Q: Which surface of the target does the binder cover? The target is a dinitrogenase iron-molybdenum cofactor biosynthesis domain-containing protein from Eubacteriales, and the binder is an 85-residue minibinder.

Target: MIYRIAIGTSDRVNITEHFGKCNRFHILDISQENDSITFVEERTTSHNETCTSHEEAVILDKINALKDCQLVLVKQIGGWSEKQLVHNGIVPLQQQGSINQALIKIKHFYKKHQFREAI

Starting binder: MTPALRGAVKMFRIVLFMLRKALNTGNKDKGFLKRLVQYSKEALESLEKAEAEANAGPEPVTPEEKKAIQKMKDRMAAVLKALLN

Co-folded model of the target and the binder:
Amino acid sequence: MIYRIAIGTSDRVNITEHFGKCNRFHILDISQENDSITFVEERTTSHNETCTSHEEAVILDKINALKDCQLVLVKQIGGWSEKQLVHNGIVPLQQQGSINQALIKIKHFYKKHQFREAI
Amino acid sequence: MTPALRGAVKMFRIVLFMLRKALNTGNKDKGFLKRLVQYSKEALESLEKAEAEANAGPEPVTPEEKKAIQKMKDRMAAVLKALLN
Repeated sequence: MIYRIAIGTSDRVNITEHFGKCNRFHILDISQENDSITFVEERTTSHNETCTSHEEAVILDKINALKDCQLVLVKQIGGWSEKQLVHNGIVPLQQQGSINQALIKIKHFYKKHQFREAI
Repeated sequence: MTPALRGAVKMFRIVLFMLRKALNTGNKDKGFLKRLVQYSKEALESLEKAEAEANAGPEPVTPEEKKAIQKMKDRMAAVLKALLN
């Protein structure tokens, strides 16, 4: 089983971006079978640079562009965006610091958090 | 499992993931915890609605599915209790 993570990062070392302002996500696949990490792509998404009157539509377009991802990993996310990710089946993770350390914690948590109701 | 039930289960699993992460990290941010409580309520409501709709249709929830769903509900209640105490 593979799960896909979209990471808001400007330096590919740390989690640096606010979800709403981020227009490029670093996309990774993680294999649960052997814990390997595969770089997928740098994905460009919609963003709203200056106008808040269309922010909801821009955020929804961004979420739609990330629907293949199981998790979104960002430094900061607004409450409305967080809610929309949850309702669209994407785990919103707000975290600071090293991407590699965050991925280690996510892998560990995924192995422990087995969903038995997969039937 | 109906598509609606599958979607409700997915949302419930996501909220449970977030609750367990908050518990394991000791997150005490009151705004975030308030949002997690609200997501938990919404996830439970959606799950129960989807169960009722499935049971009213041609493919009701199986005994195995009902048991698995109840375990998820019990797990969420336990994590919420631990998180809010």

A: The binder's first helix lies across a largely hydrophobic patch that includes target V86, V91, F109 and Y110. Its second helix meets a polar edge formed by target E82, K83 and H87. All structures and shifts in binding described here are predictions, not measurements.

Q: What does F17I do in the first helix?

A: It ranks lower than the start. Isoleucine keeps phenylalanine's contacts with target V91 and F109 but loses Y110, probably through its shorter reach.

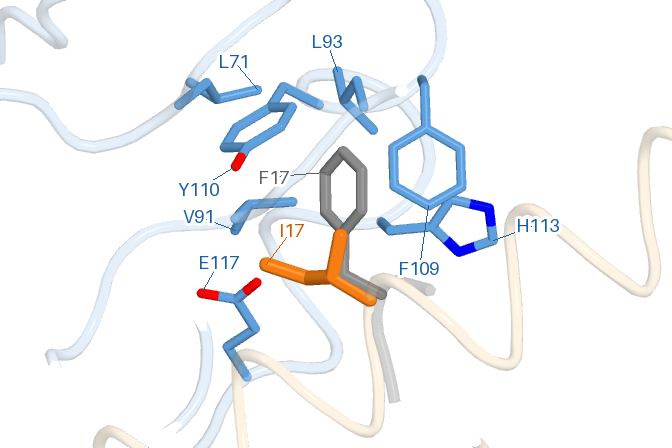
F17I near target V91, F109 and Y110, with the old side chain gray, the new one orange and target residues blue. Only one of the repeated predictions is pictured each time, with dashes for its possible hydrogen bonds; some don't hold up in repeat predictions, and the text doesn't count them.

Q: And K21M/R35D?

A: This mutant ranks far lower, and its placement is uncertain. In the start, binder K21 rests against target L93 and F109, while R35 forms a salt bridge with target E82. Aspartate could repel that glutamate, though either change may contribute.

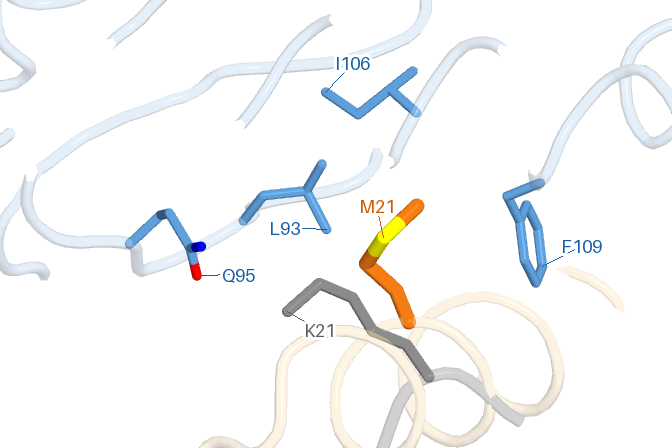
K21M beside target L93 and F109.

Q: How does Y39E/N55E fare, in the second helix?

A: It is far inferior by the score, with no reliable bound arrangement. Binder Y39 lies against target V86 and hydrogen-bonds to E82 and the K83 backbone, whereas N55 has no steady contact. Replacing the ring with an acid near E82 is a plausible cause.

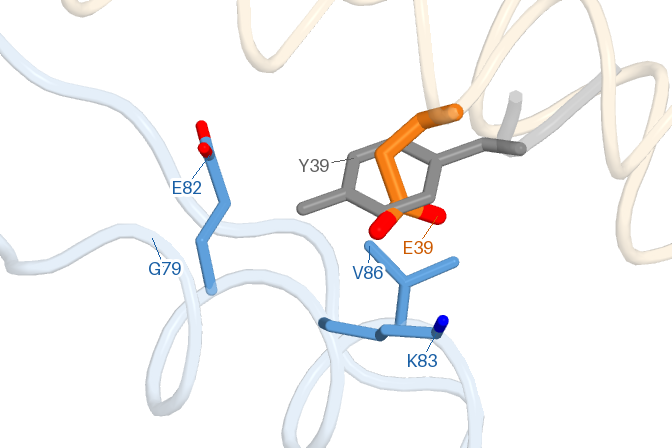
Y39E beside target E82, K83 and V86.

Q: What about Y39F/A68G?

A: It also ranks far below the start and cannot be placed reliably. Phenylalanine lacks tyrosine's hydrogen-bonding hydroxyl. Binder A68 has no steady target contact, but glycine might loosen the third helix, so the cause remains open.

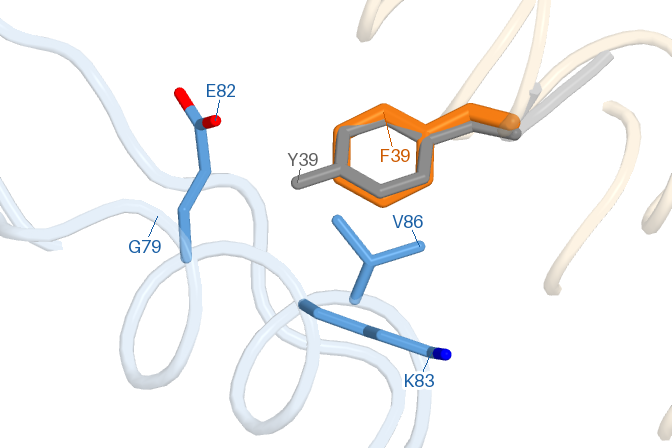
Y39F beside target E82, K83 and V86.

Q: And F17N/F32E?

A: Far lower, with no dependable model of the complex. Binder F17 gives up a ring suited to the hydrophobic patch, and second-helix F32, which touches target E82, becomes a like-charged acid. Both could hurt.

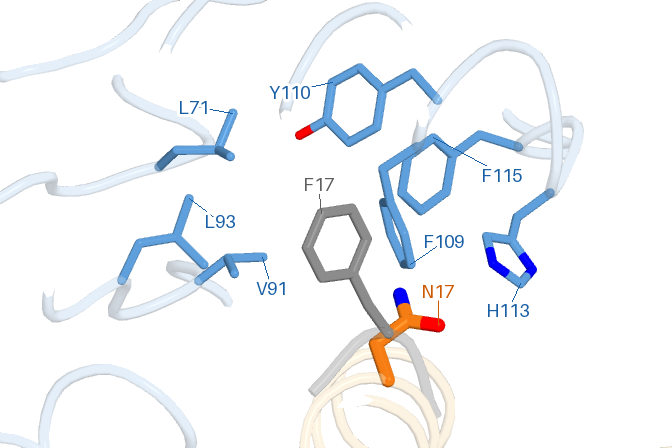
F17N among target V91, F109 and Y110.

Q: What happens with R35K alone?

A: It is far inferior to the start by the score. Lysine still pairs with target E82, although binder Y39 loses contact with target V86. Arginine's broader charged group may fit better, but the contacts hardly explain so large a drop.

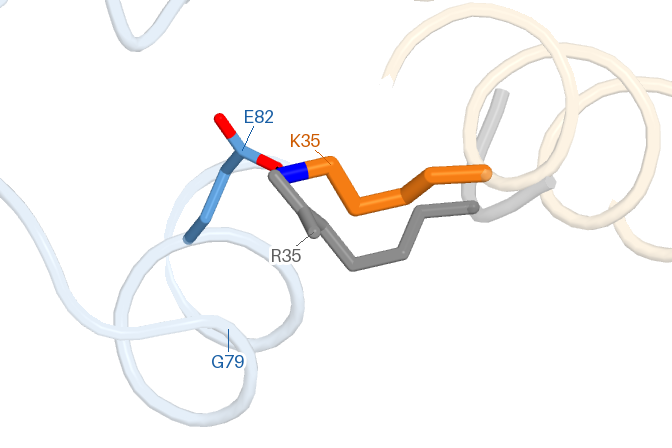
R35K near target G79 and E82.

Q: How about R20Q/M72L?

A: It ranks higher and becomes the best design so far. Glutamine keeps arginine's packing against target F109 and H113, while the hydrogen bond to H113 passes to binder N24, one turn along the first helix. Position 72, in the third helix, has no steady contact before or after. Neither change can be credited alone.

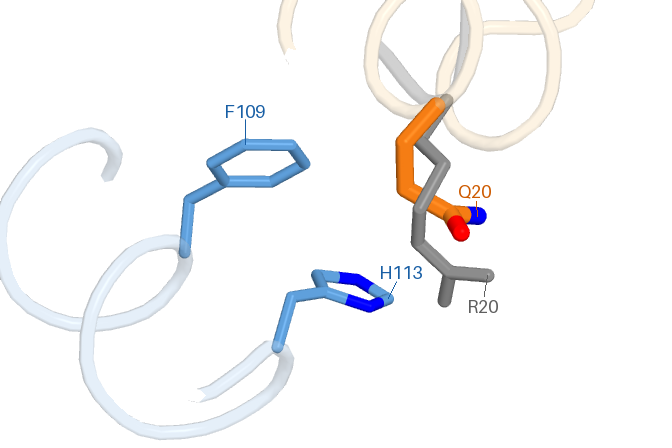
R20Q beside target F109 and H113.

Q: On that design, what does F17K/Q20R do?

A: It ranks far lower, leaving the binding arrangement unresolved. Restoring arginine undoes part of the previous step, and lysine puts a charge where binder F17 touches target L71, V91, F109, Y110 and F115. Burying that charge is probably costly.

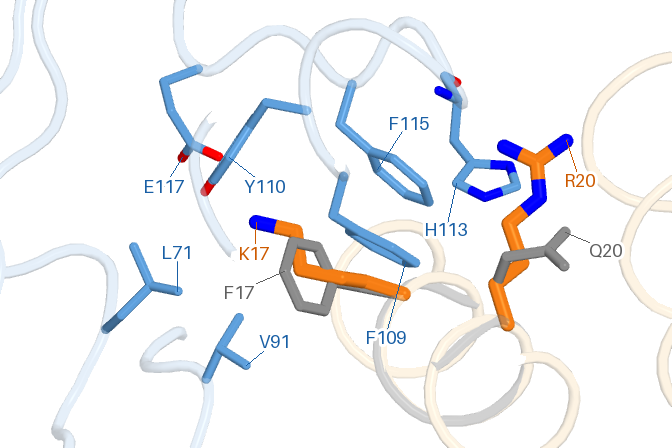
F17K/Q20R laid onto the earlier design's pose, near target V91, F109, Y110 and H113.

Q: And N24D?

A: This mutant is superior by the score and is carried forward. Aspartate keeps asparagine's hydrogen bond and packing with target H113 and also touches F109. Its negative charge may suit the histidine and nearby target K112, though no salt bridge appears.

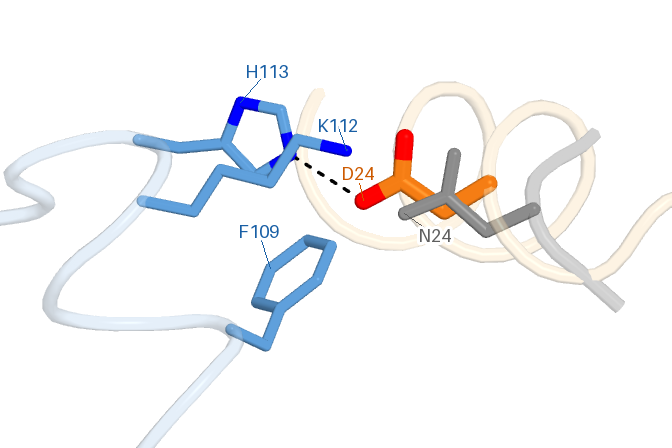
N24D near target F109, K112 and H113.

Q: What comes of M11I/D24I?

A: It ranks far below the best design so far. Binder I24 still touches target F109 and H113, but its side chain cannot hydrogen-bond. In the same helix, position 11 keeps target H87 and loses V86. Binder Y39 also loses V86 and its bond to the target K83 backbone, so the damage may be shared.

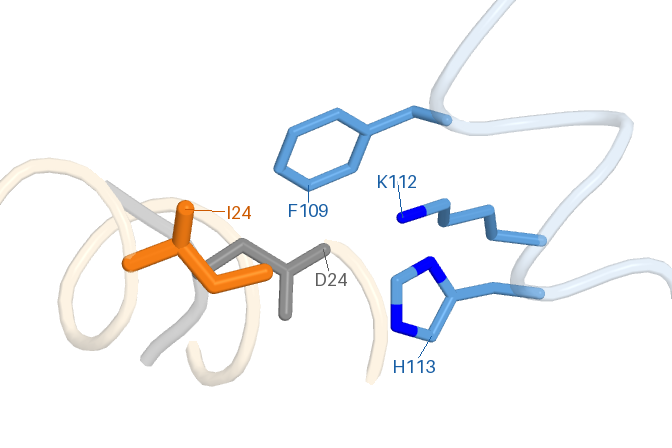
D24I near target F109, K112 and H113.

Q: How does R13H/F17W compare?

A: It ranks about level and is not kept. Tryptophan adds contact with target L93 and a hydrogen bond to Y110. Histidine bonds to the backbone of target R116 and E117, in a tail that binder R13 only grazes. Extra contacts need not improve predicted binding.

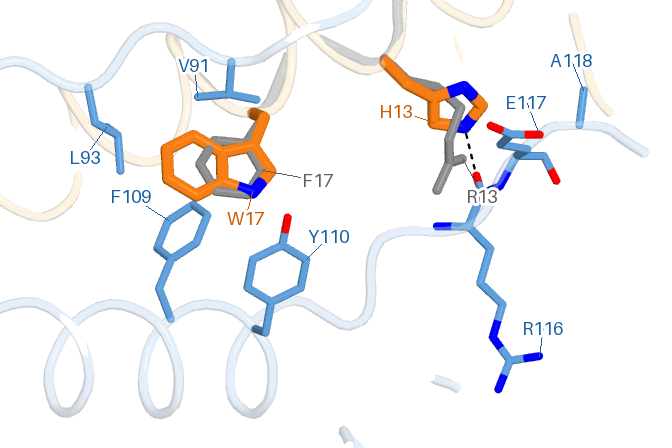
R13H/F17W near target L93, Y110, R116 and E117.

Q: And F17Y/L72D?

A: That is inferior by the score. Tyrosine retains phenylalanine's partners and adds target I119, while position 72 loses its faint touch on I119. Burying a hydroxyl or replacing leucine with a charge could each be responsible.

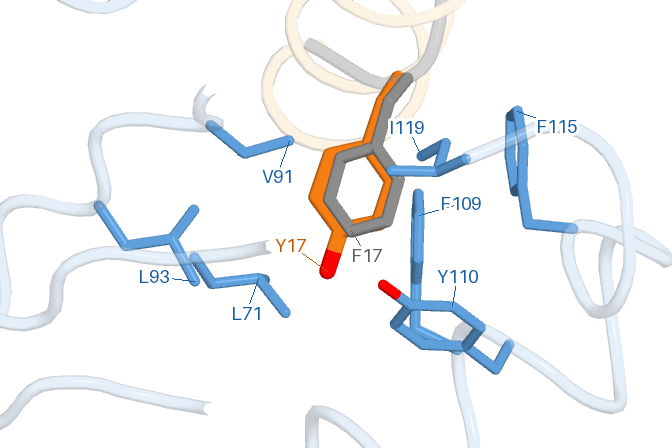
F17Y among target V91, F109, Y110, F115 and I119.

Q: What about R13K/I14A, in the first helix?

A: It ranks higher, making it the best design so far. Lysine hydrogen-bonds to the backbone of target I119. Alanine keeps only target G89, giving up V86, I90 and V91. Binder K10 gains bonds to the backbone of target K67 and C69, and L72 settles against target I119, although binder Y39 loses its backbone bond. A smaller residue may let the helix sit differently, but the two changes are not separated.

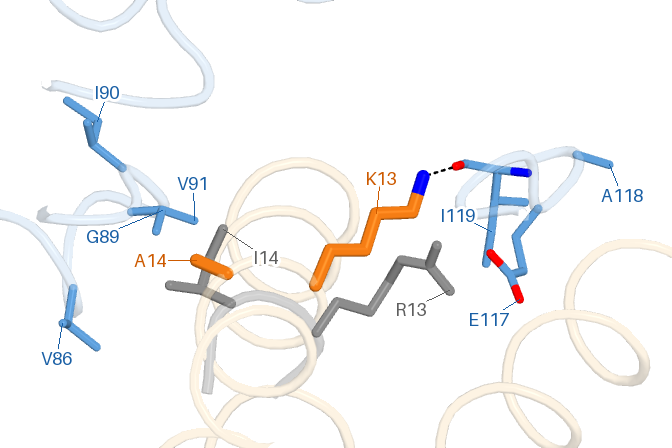
R13K/I14A near target V86, G89, V91 and I119.

Q: From there, what does F17V/I69M do?

A: The ranking is about the same, so neither change stays. Valine holds target V91, F109 and F115 but loses L71 and Y110, and third-helix position 69 touches target I119 either way. New contacts from binder Q20 and D24 may compensate, so the ring is not indispensable in this setting.

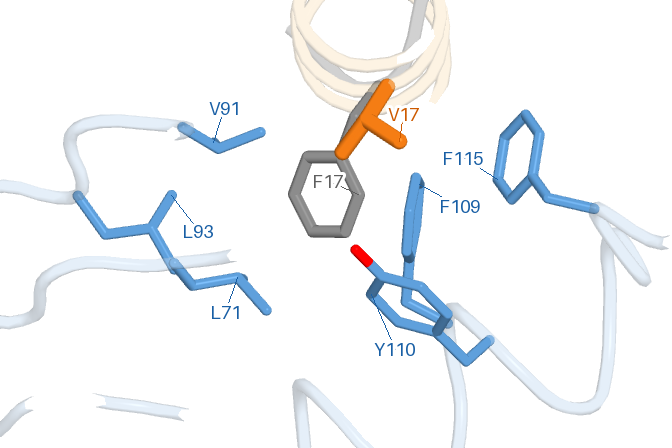
F17V among target L71, V91, F109, Y110 and F115.

Q: And K13R/A68S?

A: It is roughly tied by the score and is set aside. Arginine bonds to the backbone of target R116 instead of I119, and binder positions 68 and 72 lose contact with I119. The tail seems to accept several arrangements.

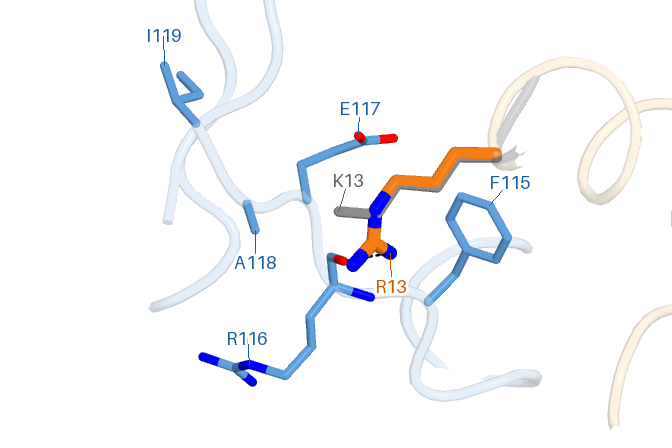
K13R beside target R116, E117 and I119.

Q: How does M11L/F32Y fare?

A: It ranks about even, leaving the best design so far in place. Leucine covers target V86 and H87 as methionine does, and either ring at binder position 32 merely brushes target E82.

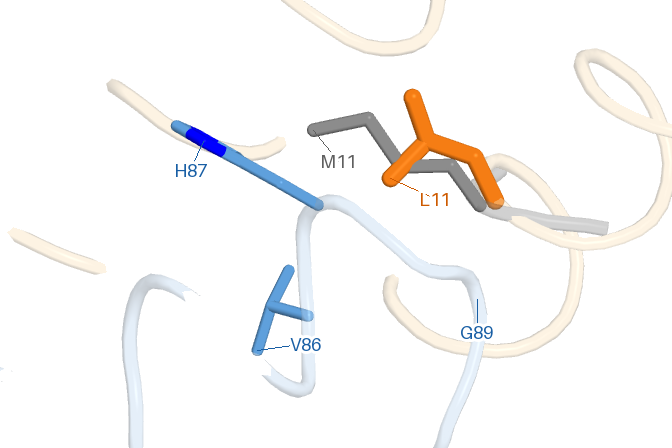
M11L near target V86, H87 and G89.

Q: What about V9A/A68S?

A: The score hardly distinguishes it, and it is not adopted. Both positions, in the first and third helices, still touch target I119, although binder L72 no longer does. This packing appears forgiving.

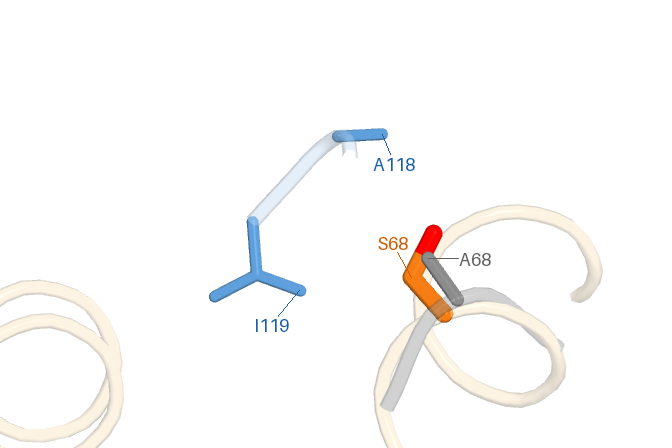
A68S beside target A118 and I119.

Q: Which design is best overall?

A: The one carrying R13K/I14A/R20Q/N24D/M72L. It ranks far higher than the start, and its interface is predicted with confidence.

Its sequence: MTPALRGAVKMFKAVLFMLQKALDTGNKDKGFLKRLVQYSKEALESLEKAEAEANAGPEPVTPEEKKAIQKLKDRMAAVLKALLN

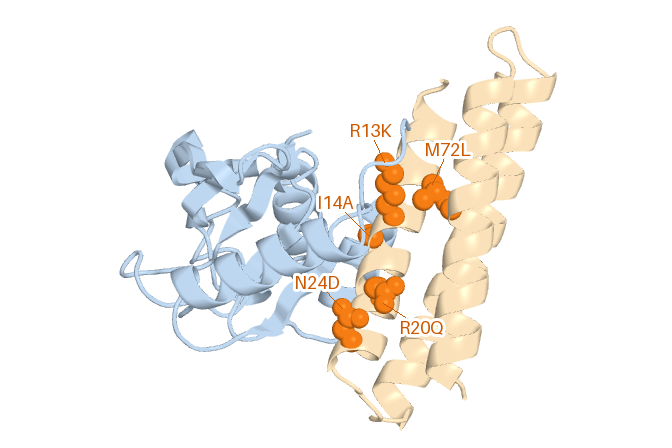
The whole final complex, with the target pale blue, the binder pale orange and side chains that differ from the start as orange spheres.

Q: So what does this target want from a binder?

A: The predictions favor a hydrophobic center with polar partners around it. Binder position 17 suits phenylalanine against target V91, F109 and Y110, with tryptophan or valine tolerated alongside other changes. Position 11 suits methionine or leucine, reaching target V86 and H87. At the edges, they favor binder R35 and Y39 facing target E82, and D24 bonding to target H113. Binder Q20 with L72, and K13 with a small A14, are supported only as pairs.

The predictions argue against isoleucine at 17 and even lysine at 35. With less certainty, since the changes come paired, they also disfavor asparagine or lysine at 17, acids facing target E82, and losing the hydrogen-bonding groups at 24 and 39.